A binder at this site has to cover greasy side chains while accommodating the charges among them. The surface belongs to the FAD assembly factor SdhE from a Deltaproteobacteria bacterium, and its helices and loops mix leucine, isoleucine and aromatic rings with arginine, lysine and acidic residues.

Target sequence: MDEERDIIIKKIRFHASKRSSLELELVLNRFLDRCLESFDCDELLSVEKLLSVDDLELSKAIFRKKSPPVEMEHGLWQRILDSIYEDE

Starting antibody Fv: VH: EVQLQQFGAELVKPGASVKISCKASGYTFIFQLYDWVKQSHGKSLEWIGDILASDGIAVYNQKFKGKATLTVDKSSSTAYMELRSLTSEDTAIYYCAREYYYYLKHWGQGTSVTVSS VL: DIVMTQSPSSLSVSAGEKVTMSCKSSQSLLSDYYGENDLAWYQQKPGQPPKLLISGASTRQSGVPDRFTGSGSGTDFTLTISSVQAEDLAVYYCQNVYSDPYTFGAGTKLELK

This is the structural model for those sequences.
């Protein structure tokens, strides 16, 4: 149980909950609720970087551009995109 | 199941405007991009534009700027396209489609717009 | 704008024959991030909306028979029907999914003799 890991997880949850876009918050929370507790250190750092992106750029990346606005592994990015369609 | 419902036909006069609807069901409307596609009789498909339901921001094919206006109504889960200053060149079937992992997987049945001179 | 050029404009073949049709883009559709080609193929039967057959140039959609094969990369793409059946009578369109405007080709009409 890593104290540094717990700090990063709390930071991720905080930034995900503070989006000004309800739609973006909902997609991010679907993703985190499903995946966050299983992430390794590299995945946690990638997600933390992603959440530092402002709402306009993050929304454009998730819903339009087909590519992440920061460096991210394909599998991790795919799991974010899957959260768009979770209720289907 | 995922469905996009369009209503069949509009007969309109030159110079008028028409607003056609695309009602979505079976999924979360606000997360999705909705595309509009024109098909004139005997001609190819033309991409008009898309709109992101969450922010209501549309991207247009330059050819259709000034002709088409895309909007959404989140409360009714409906996407709209308004065509203005209608001419005979606007007579076509107009499809709405939903992007699924960026590809147009789900299509409405189309609305036939006829501009009578 | 990315120009999508399809050939031939029409094909007339007998049932059971192999059909190949071409789609060429004016610039590469290869995605930098995914390493996959952002090209779609659609089938449109008379009186119906288009139906997505192939995504990513080569990924067959669920429910699409394996006689349909998408191939190619970069700017040159091919849709192949290995053994044409009567139900395949349609117009086939390719679409650029790489960048807006997301342009379509003019279509290839498949007719049975």
């Amino acid at each position: 149980m890593d104290e540094e890991r717990d700090i990063i997880i709390k930071k991720i949850r905080f930034h995900a909950s503070k989006r000004s876009s309800l739609e973006l918050e909902l997609v991010l929370n679907r993703f985190l609720d499903r995946c966050l507790e299983s992430f390794d250190c590299d995945e946690l750092l990638s997600v933390e970087k992603l959440l530092s992106v402002d709402d306009l750029e993050l929304s454009k990346a998730i819903f339009r551009k087909k590519s992440p606005p920061v460096e991210m592994e394909h599998g991790l990015w795919q799991r974010i995109l899957d959260s768009i369609y979770e209720d289907e | 199941e995922v469905q996009l419902q369009q209503f069949g036909a509009e007969l309109v006069k030159p110079g008028a405007s028409v607003k056609i609807s695309c009602k979505a069901s079976g999924y979360t409307f606000i997360f999705q991009l909705y595309d509009w596609v024109k098909q004139s009789h005997g001609k190819s498909l033309e991409w008009i534009g898309d709109i992101l339901a969450s922010d209501g921001i549309a991207v247009y094919n330059q050819k259709f700027k000034g002709k088409a206006t895309l909007t959404v109504d989140k409360s009714s889960s409906t996407a709209y396209m308004e065509l203005r200053s209608l001419t005979s060149e606007d007579t076509a079937i107009y499809y709405c489609a939903r992007e699924y992992y960026y590809y147009l997987k789900h299509w409405g049945q189309g609305t036939s717009v006829t501009v009578s001179s | 704008d990315i120009v999508m050029t399809q050939s031939p404009s029409s094909l007339s073949v007998s049932a059971g024959e192999k059909v190949t049709m071409s789609c060429k883009s004016s610039q590469s559709l290869l995605s930098d991030y995914y390493g996959e080609n952002d090209l779609a193929w659609y089938q449109q039967k008379p009186g119906q909306p288009p139906k997505l057959l192939i995504s990513g140039a080569s990924t067959r959609q669920s429910g699409v028979p394996d006689r349909f094969t998408g191939s190619g990369s970069g700017t040159d793409f091919t849709l192949t029907i290995s053994s044409v059946q009567a139900e395949d009578l349609a117009v086939y369109y390719c679409q650029n999914v790489y960048s807006d405007p997301y342009t379509f080709g003019a279509g290839t009409k498949l007719e049975l003799k």

Every structure and binding effect described here comes from computation, not measurement. Residues are numbered sequentially along each chain, and each variant is built from and compared with the current lead, initially the starting design.

## Heavy Phe31Trp + Asp50Glu

Heavy Phe31 lies against the target's Glu23, Leu26, Val27, Arg30 and Ile84, while heavy Asp50 forms a salt bridge with target Arg64. Enlarging both is predicted to weaken binding. The glutamate keeps the bridge and the tryptophan also reaches target Phe63, but heavy Thr28 loses its hydrogen bonds to target Arg30 and Asp87. The larger ring may displace its loop, though neither substitution is tested alone.

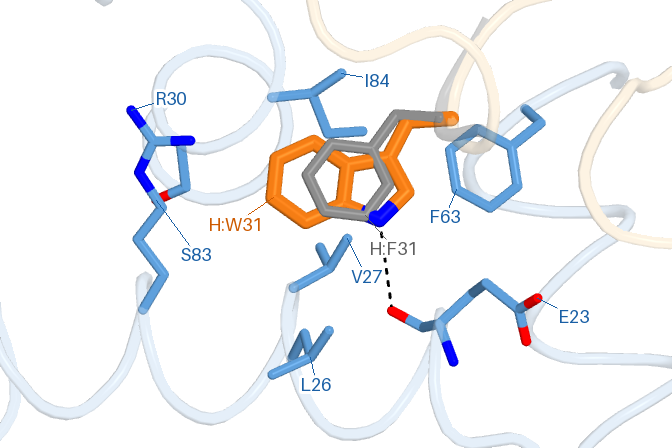
Heavy Phe31Trp near target Glu23, Val27 and Phe63, with the old side chain gray, the new one orange and target residues blue. Each close-up shows one of several predicted models, with close polar atoms joined by dashes; the text follows the consensus of the predictions, so the two can differ.

## Heavy Arg98Trp + light Tyr33Glu

Heavy Arg98 touches target Tyr85 and pairs with Glu88. Light Tyr33 rests on the target's Ser67, Pro68, His74 and Trp77 and hydrogen-bonds to the Met72 backbone. The predicted effect is neutral, and the lead stays. Both new residues largely leave the target, while heavy Tyr101 gains a hydrogen bond to target Gln78. The original contacts may be too exposed to water to contribute much.

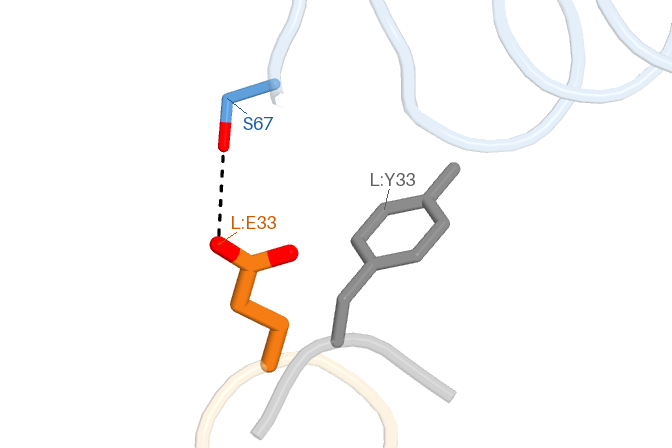
Light Tyr33Glu beside target Ser67, with the old binder laid onto the new pose.

## Heavy Tyr27Gly + Leu33Trp + Val59Thr + light Tyr33Leu

Heavy Tyr27 contacts target Glu88, heavy Leu33 meets target Arg64, and heavy Val59 grazes that arginine. Light Tyr33 covers the target loop around Pro68. The calculation disfavors this combination. The tryptophan lies on target Phe63 and Arg64, and the arginine switches partners from heavy Asp50 to Asp55. The salt bridge from heavy Lys74 to target Glu23 also disappears. This rearrangement could be costly, as could glycine's flexibility.

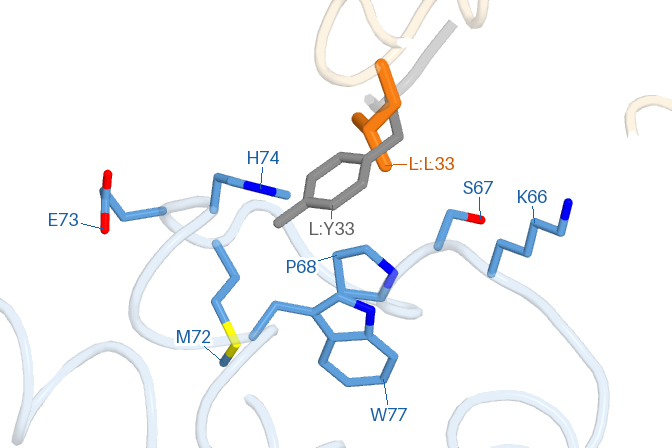
Light Tyr33Leu near target Ser67, Pro68 and His74.

## Heavy Leu52Trp + light Tyr34Thr

Heavy Leu52 sits against target Phe63, and light Tyr34 hydrogen-bonds to the target's Trp77 and Lys66 backbone. The predicted effect is strongly negative. The complex cannot be modelled reliably, so there are no new contacts to explain the result or separate the substitutions.

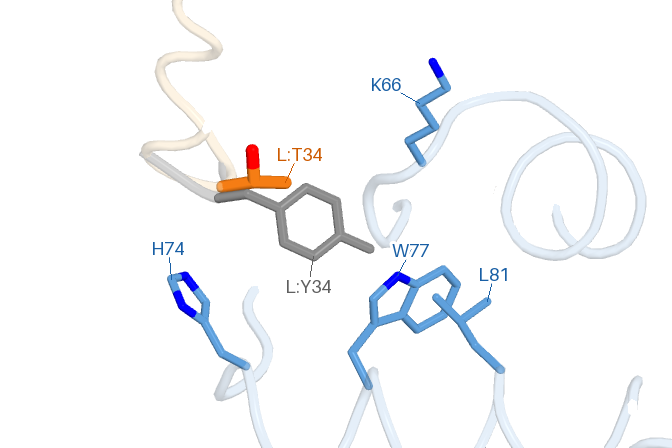
Light Tyr34Thr near target Lys66 and Trp77, with the variant laid onto the earlier pose.

## Heavy Tyr102Trp

Heavy Tyr102, in CDR-H3, leans on target Lys66 and Leu81. Predicted binding is essentially unchanged, and tyrosine stays. Tryptophan touches the same residues, suggesting that its extra area finds little to do.

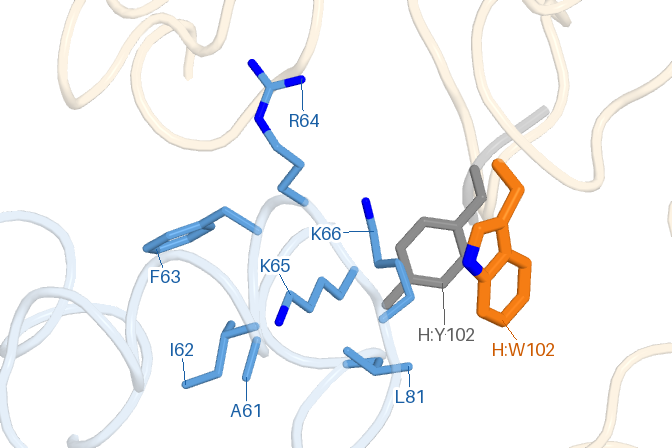
Heavy Tyr102Trp near target Ile62, Lys66 and Leu81.

## Heavy Leu33Trp + Ile51Glu + light Tyr33Val + Tyr34Ser

Heavy Leu33 contacts target Arg64, which heavy Ile51 only brushes. The light tyrosines, in CDR-L1, engage the target between Lys66 and Trp77. This variant is predicted to weaken binding greatly and yields no trustworthy pose. Removing both rings may strip away useful surface, and a charge at heavy position 51 may disturb CDR-H2, but both ideas are conjecture.

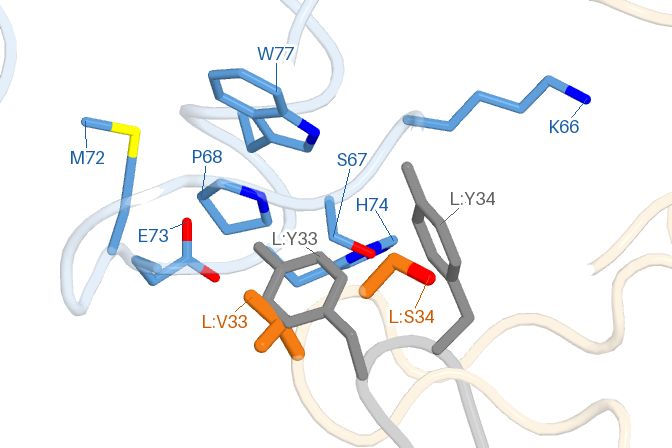
Light Tyr33Val + Tyr34Ser near target Lys66, Pro68 and Trp77.

## Light Tyr33Leu

Light Tyr33, which spans target Ser67, Pro68, His74 and Trp77, now changes alone. The calculation is indifferent, leaving the starting design in the lead. Leucine keeps the Ser67 and Pro68 contacts, and light Tyr34 takes over the hydrogen bond to the target's Met72 backbone. The earlier setback involving this leucine therefore probably depended on the accompanying substitutions.

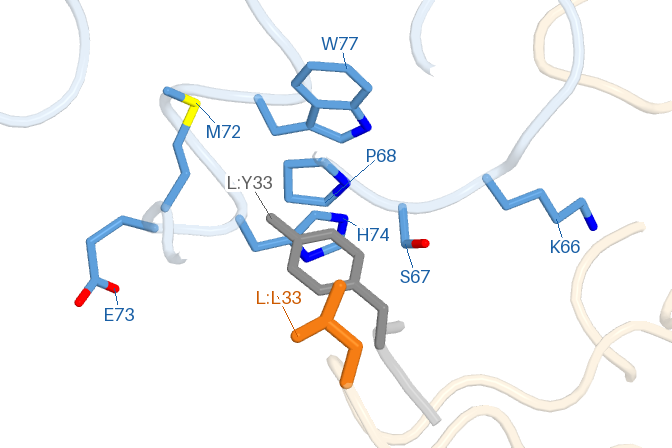
Light Tyr33Leu near target Ser67, Pro68 and Met72.

## Heavy Ile30Lys + Leu52Ile

Heavy Ile30 touches target Glu23, and heavy Leu52 touches target Phe63. The pair is predicted to strengthen binding and becomes the current lead. Heavy Ile52 meets both Phe63 and Arg64, heavy Leu33 moves onto Phe63, and heavy Val59 closes against Arg64. Lysine brings a positive charge near Glu23, though without a salt bridge. Either a snugger fit or that charge could explain the gain.

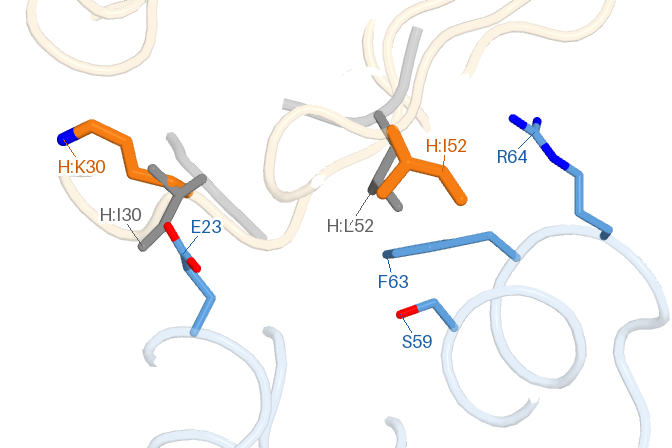
Heavy Ile30Lys + Leu52Ile with target Glu23, Phe63 and Arg64.

## Heavy Phe31Leu

In the current lead, heavy Phe31 contacts target Glu23, Leu24, Val27, Ile62, Phe63 and Ile84. Leucine makes no clear difference to predicted binding and is not adopted. It covers a smaller target patch, Glu23, Leu26 and Val27, while heavy Tyr102 gains a hydrogen bond to the target's Ile62 backbone. That bond may offset the lost packing.

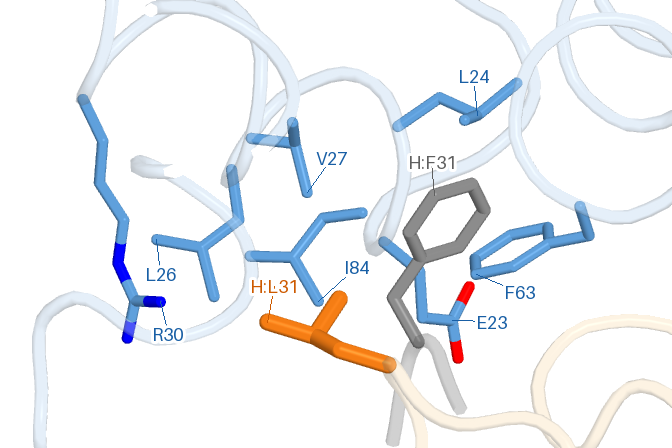
Heavy Phe31Leu near target Glu23, Leu26 and Val27.

## Heavy Lys30Arg + Ile51His + Tyr101Leu + Tyr102Leu

Heavy Lys30 meets target Glu23, and heavy Ile51 skims target Arg64. Heavy Tyr101 lies along target Leu81, Asp82 and Tyr85, hydrogen-bonding to Asp82, while heavy Tyr102 touches target Lys66 and Leu81. The calculation strongly disfavors the variant. The pose shifts, heavy Leu101 retains only its Tyr85 contacts, and heavy Lys74 loses its salt bridge. Leucine lacks tyrosine's reach and hydroxyl, a plausible cause, though the other substitutions may contribute.

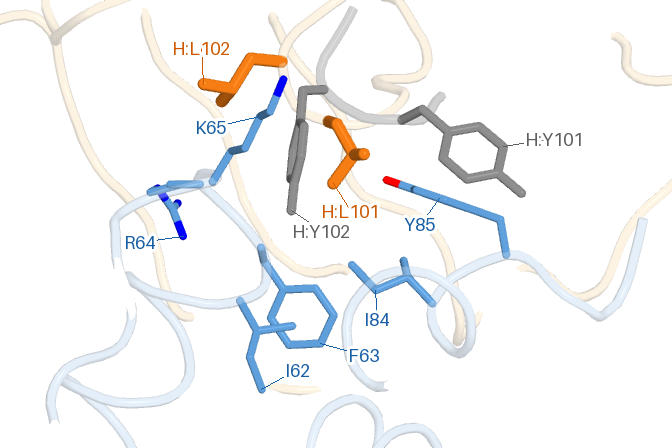
Heavy Tyr101Leu + Tyr102Leu near target Arg64, Lys65 and Tyr85, with the old binder laid onto the new pose.

## Heavy Leu33Ile + Ser54Val + Ala58Thr + light Tyr34Phe

Heavy Leu33 touches target Phe63, heavy Ser54 touches target Glu23, and heavy Ala58 lies at the edge of target Arg64. Light Tyr34 hydrogen-bonds to target Trp77. The predicted effect is negative. Valine meets target Leu22 and Glu23, and phenylalanine rests on Trp77 without the hydrogen bond. The antibody shifts, breaking the salt bridges of heavy Lys74 and Arg98, so polar losses may outweigh the added packing.

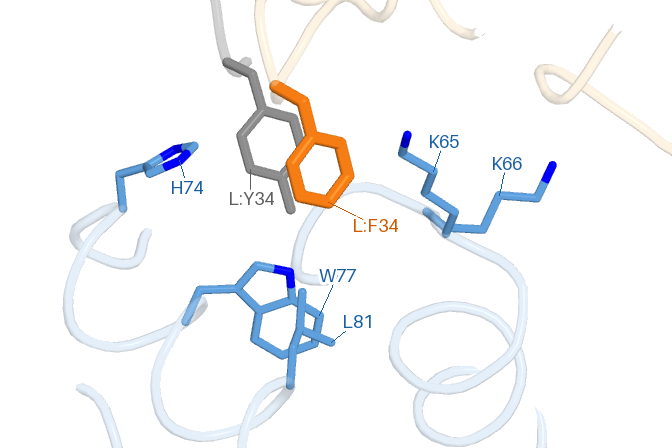
Light Tyr34Phe near target Lys66, Trp77 and Leu81.

## Heavy Lys30Thr + Phe31Leu + Gln32His + Leu33Ile

Along CDR-H1, heavy Lys30 meets target Glu23, heavy Phe31 covers the patch around target Val27, heavy Gln32 scarcely reaches target Tyr85, and heavy Leu33 contacts target Phe63. The calculation favors the variant, and all four substitutions enter the lead. Histidine now rests on Tyr85, threonine and isoleucine keep their predecessors' partners, and heavy Tyr102 bonds to the target's Ile62 backbone. Since Phe31Leu alone is neutral, the gain probably needs its neighbors, perhaps the histidine ring.

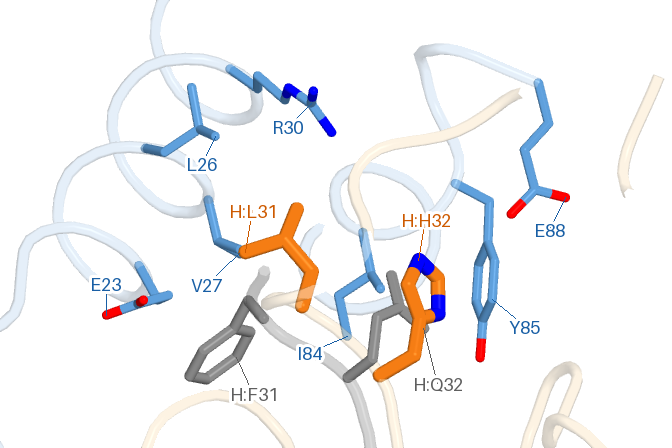
Heavy Phe31Leu + Gln32His near target Val27, Ile84 and Tyr85.

## Heavy Thr28Ile + Tyr102Trp + light Tyr33Phe + Tyr102His

Hydrogen bonds link heavy Thr28 to target Arg30 and Asp87, heavy Tyr102 to target Ile62, and light Tyr33 to target Met72. Light Tyr102 only grazes target Lys66. Predicted binding holds steady, so the lead is retained. The side-chain hydrogen bonds vanish, but phenylalanine reaches target His74 and Trp77, and heavy Thr30 bonds to target Glu23. Gains and losses appear to cancel.

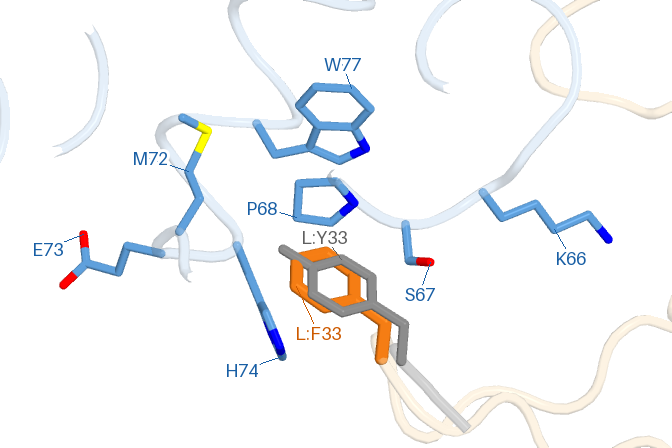
Light Tyr33Phe near target Pro68, His74 and Trp77.

## Heavy Ser54Met

Heavy Ser54, in CDR-H2, contacts only target Glu23. Methionine is predicted to strengthen binding and joins the lead. It keeps that contact and extends to target Leu24 and Phe63. Its long, flexible, nonpolar side chain probably covers hydrophobic surface beyond the reach of serine or the valine tried earlier.

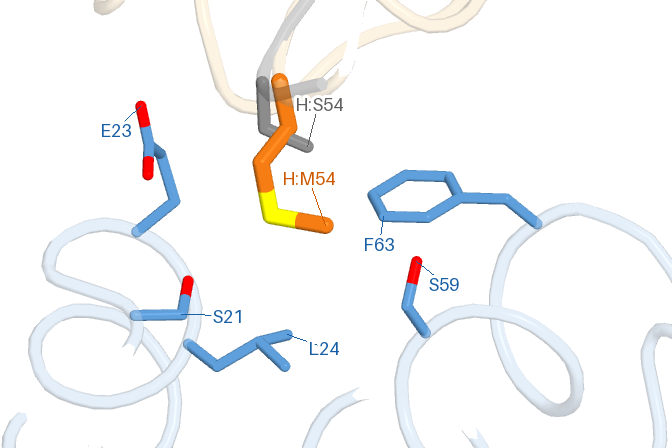
Heavy Ser54Met with target Glu23, Leu24 and Phe63.

## Heavy Ala58Thr + light Tyr33Phe

Heavy Ala58 makes marginal contact with target Arg64, and light Tyr33 sits on target Ser67 and Pro68. The predicted effect is negligible, and neither substitution is kept. Threonine remains peripheral. Phenylalanine picks up target His74 and Trp77 just as light Tyr34 loses its packing there, suggesting that the neighbors merely trade surface.

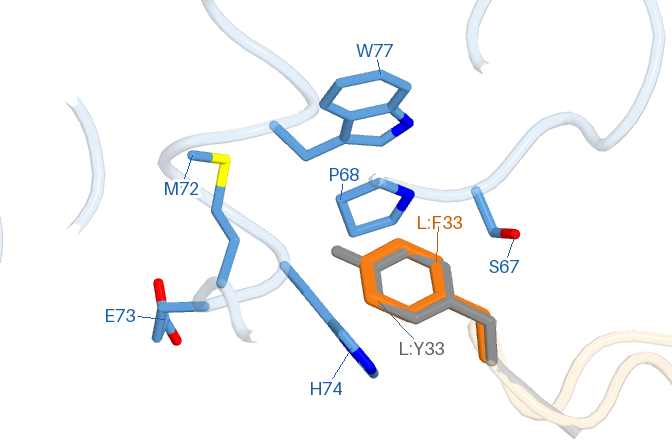
Light Tyr33Phe beside target Ser67, Pro68, His74 and Trp77.

## Heavy Tyr102Trp revisited

Heavy Tyr102 now touches target Ile62 and hydrogen-bonds to its backbone, besides meeting Lys66 and Leu81. Again the calculation shows no preference, and tyrosine remains. Tryptophan gives up Ile62 but keeps the other partners, and its broader ring may make up the difference.

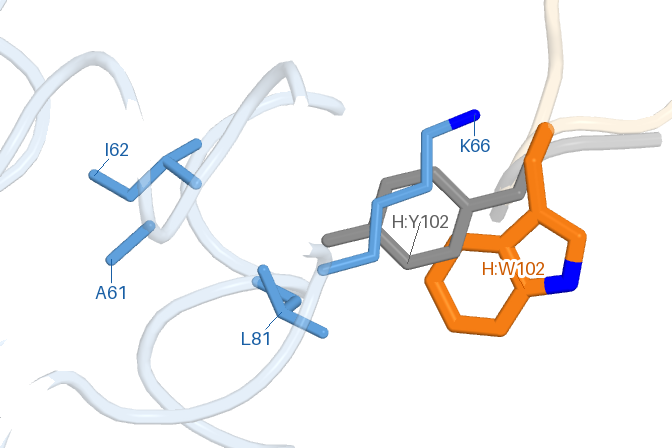
Heavy Tyr102Trp with target Ala61, Ile62, Lys66 and Leu81.

## Heavy Asp55Glu

Heavy Asp55 hardly reaches target Ser59. Lengthening it leaves predicted binding about level, and the lead stands. Glutamate does hydrogen-bond to Ser59, but that bond may simply replace bonds to water.

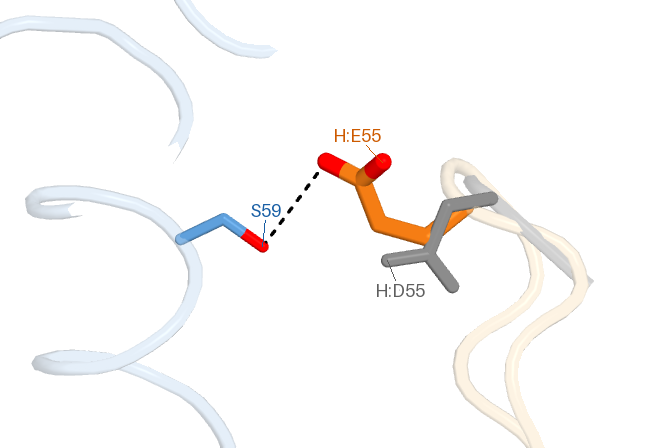
Heavy Asp55Glu beside target Ser59.

## What the predictions favor

The best design is the lead established by heavy Ser54Met. It carries heavy Ile30Thr + Phe31Leu + Gln32His + Leu33Ile + Leu52Ile + Ser54Met with an unchanged light chain. Its interface is modelled with confidence, and the calculation favors it over the start by a wide margin.

Final sequence: VH: EVQLQQFGAELVKPGASVKISCKASGYTFTLHIYDWVKQSHGKSLEWIGDIIAMDGIAVYNQKFKGKATLTVDKSSSTAYMELRSLTSEDTAIYYCAREYYYYLKHWGQGTSVTVSS VL: DIVMTQSPSSLSVSAGEKVTMSCKSSQSLLSDYYGENDLAWYQQKPGQPPKLLISGASTRQSGVPDRFTGSGSGTDFTLTISSVQAEDLAVYYCQNVYSDPYTFGAGTKLELK

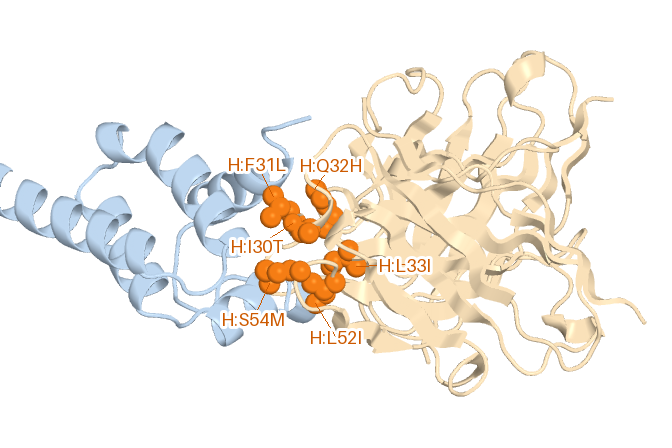
The final complex, with the target pale blue, the binder pale orange and side chains that differ from the start as orange spheres.

The predictions favor aliphatic side chains around the target's Leu24, Val27 and Phe63. The clearest case is methionine at heavy 54. Leucine at heavy 31, isoleucines at heavy 33 and 52, and heavy His32 against target Tyr85 all arrive in combinations, so their separate contributions are uncertain.

Around this patch, the favored design keeps salt bridges from heavy Asp50 to target Arg64 and from heavy Lys74 to target Glu23. It also keeps heavy Tyr101 along the target helix at Asp82, an aromatic ring at heavy 102, and light Tyr34 against target Trp77. Light position 33 is more forgiving, and a longer acid at heavy 55 adds little.

The substitutions to avoid, with the caution that each appears only alongside others, are tryptophan at heavy 31, 33 or 52, polar residues at heavy 51, leucines replacing heavy Tyr101 and Tyr102, and removal of light Tyr34. Overall, the calculations favor extending nonpolar contact around target Phe63 while preserving the surrounding aromatic and charged contacts.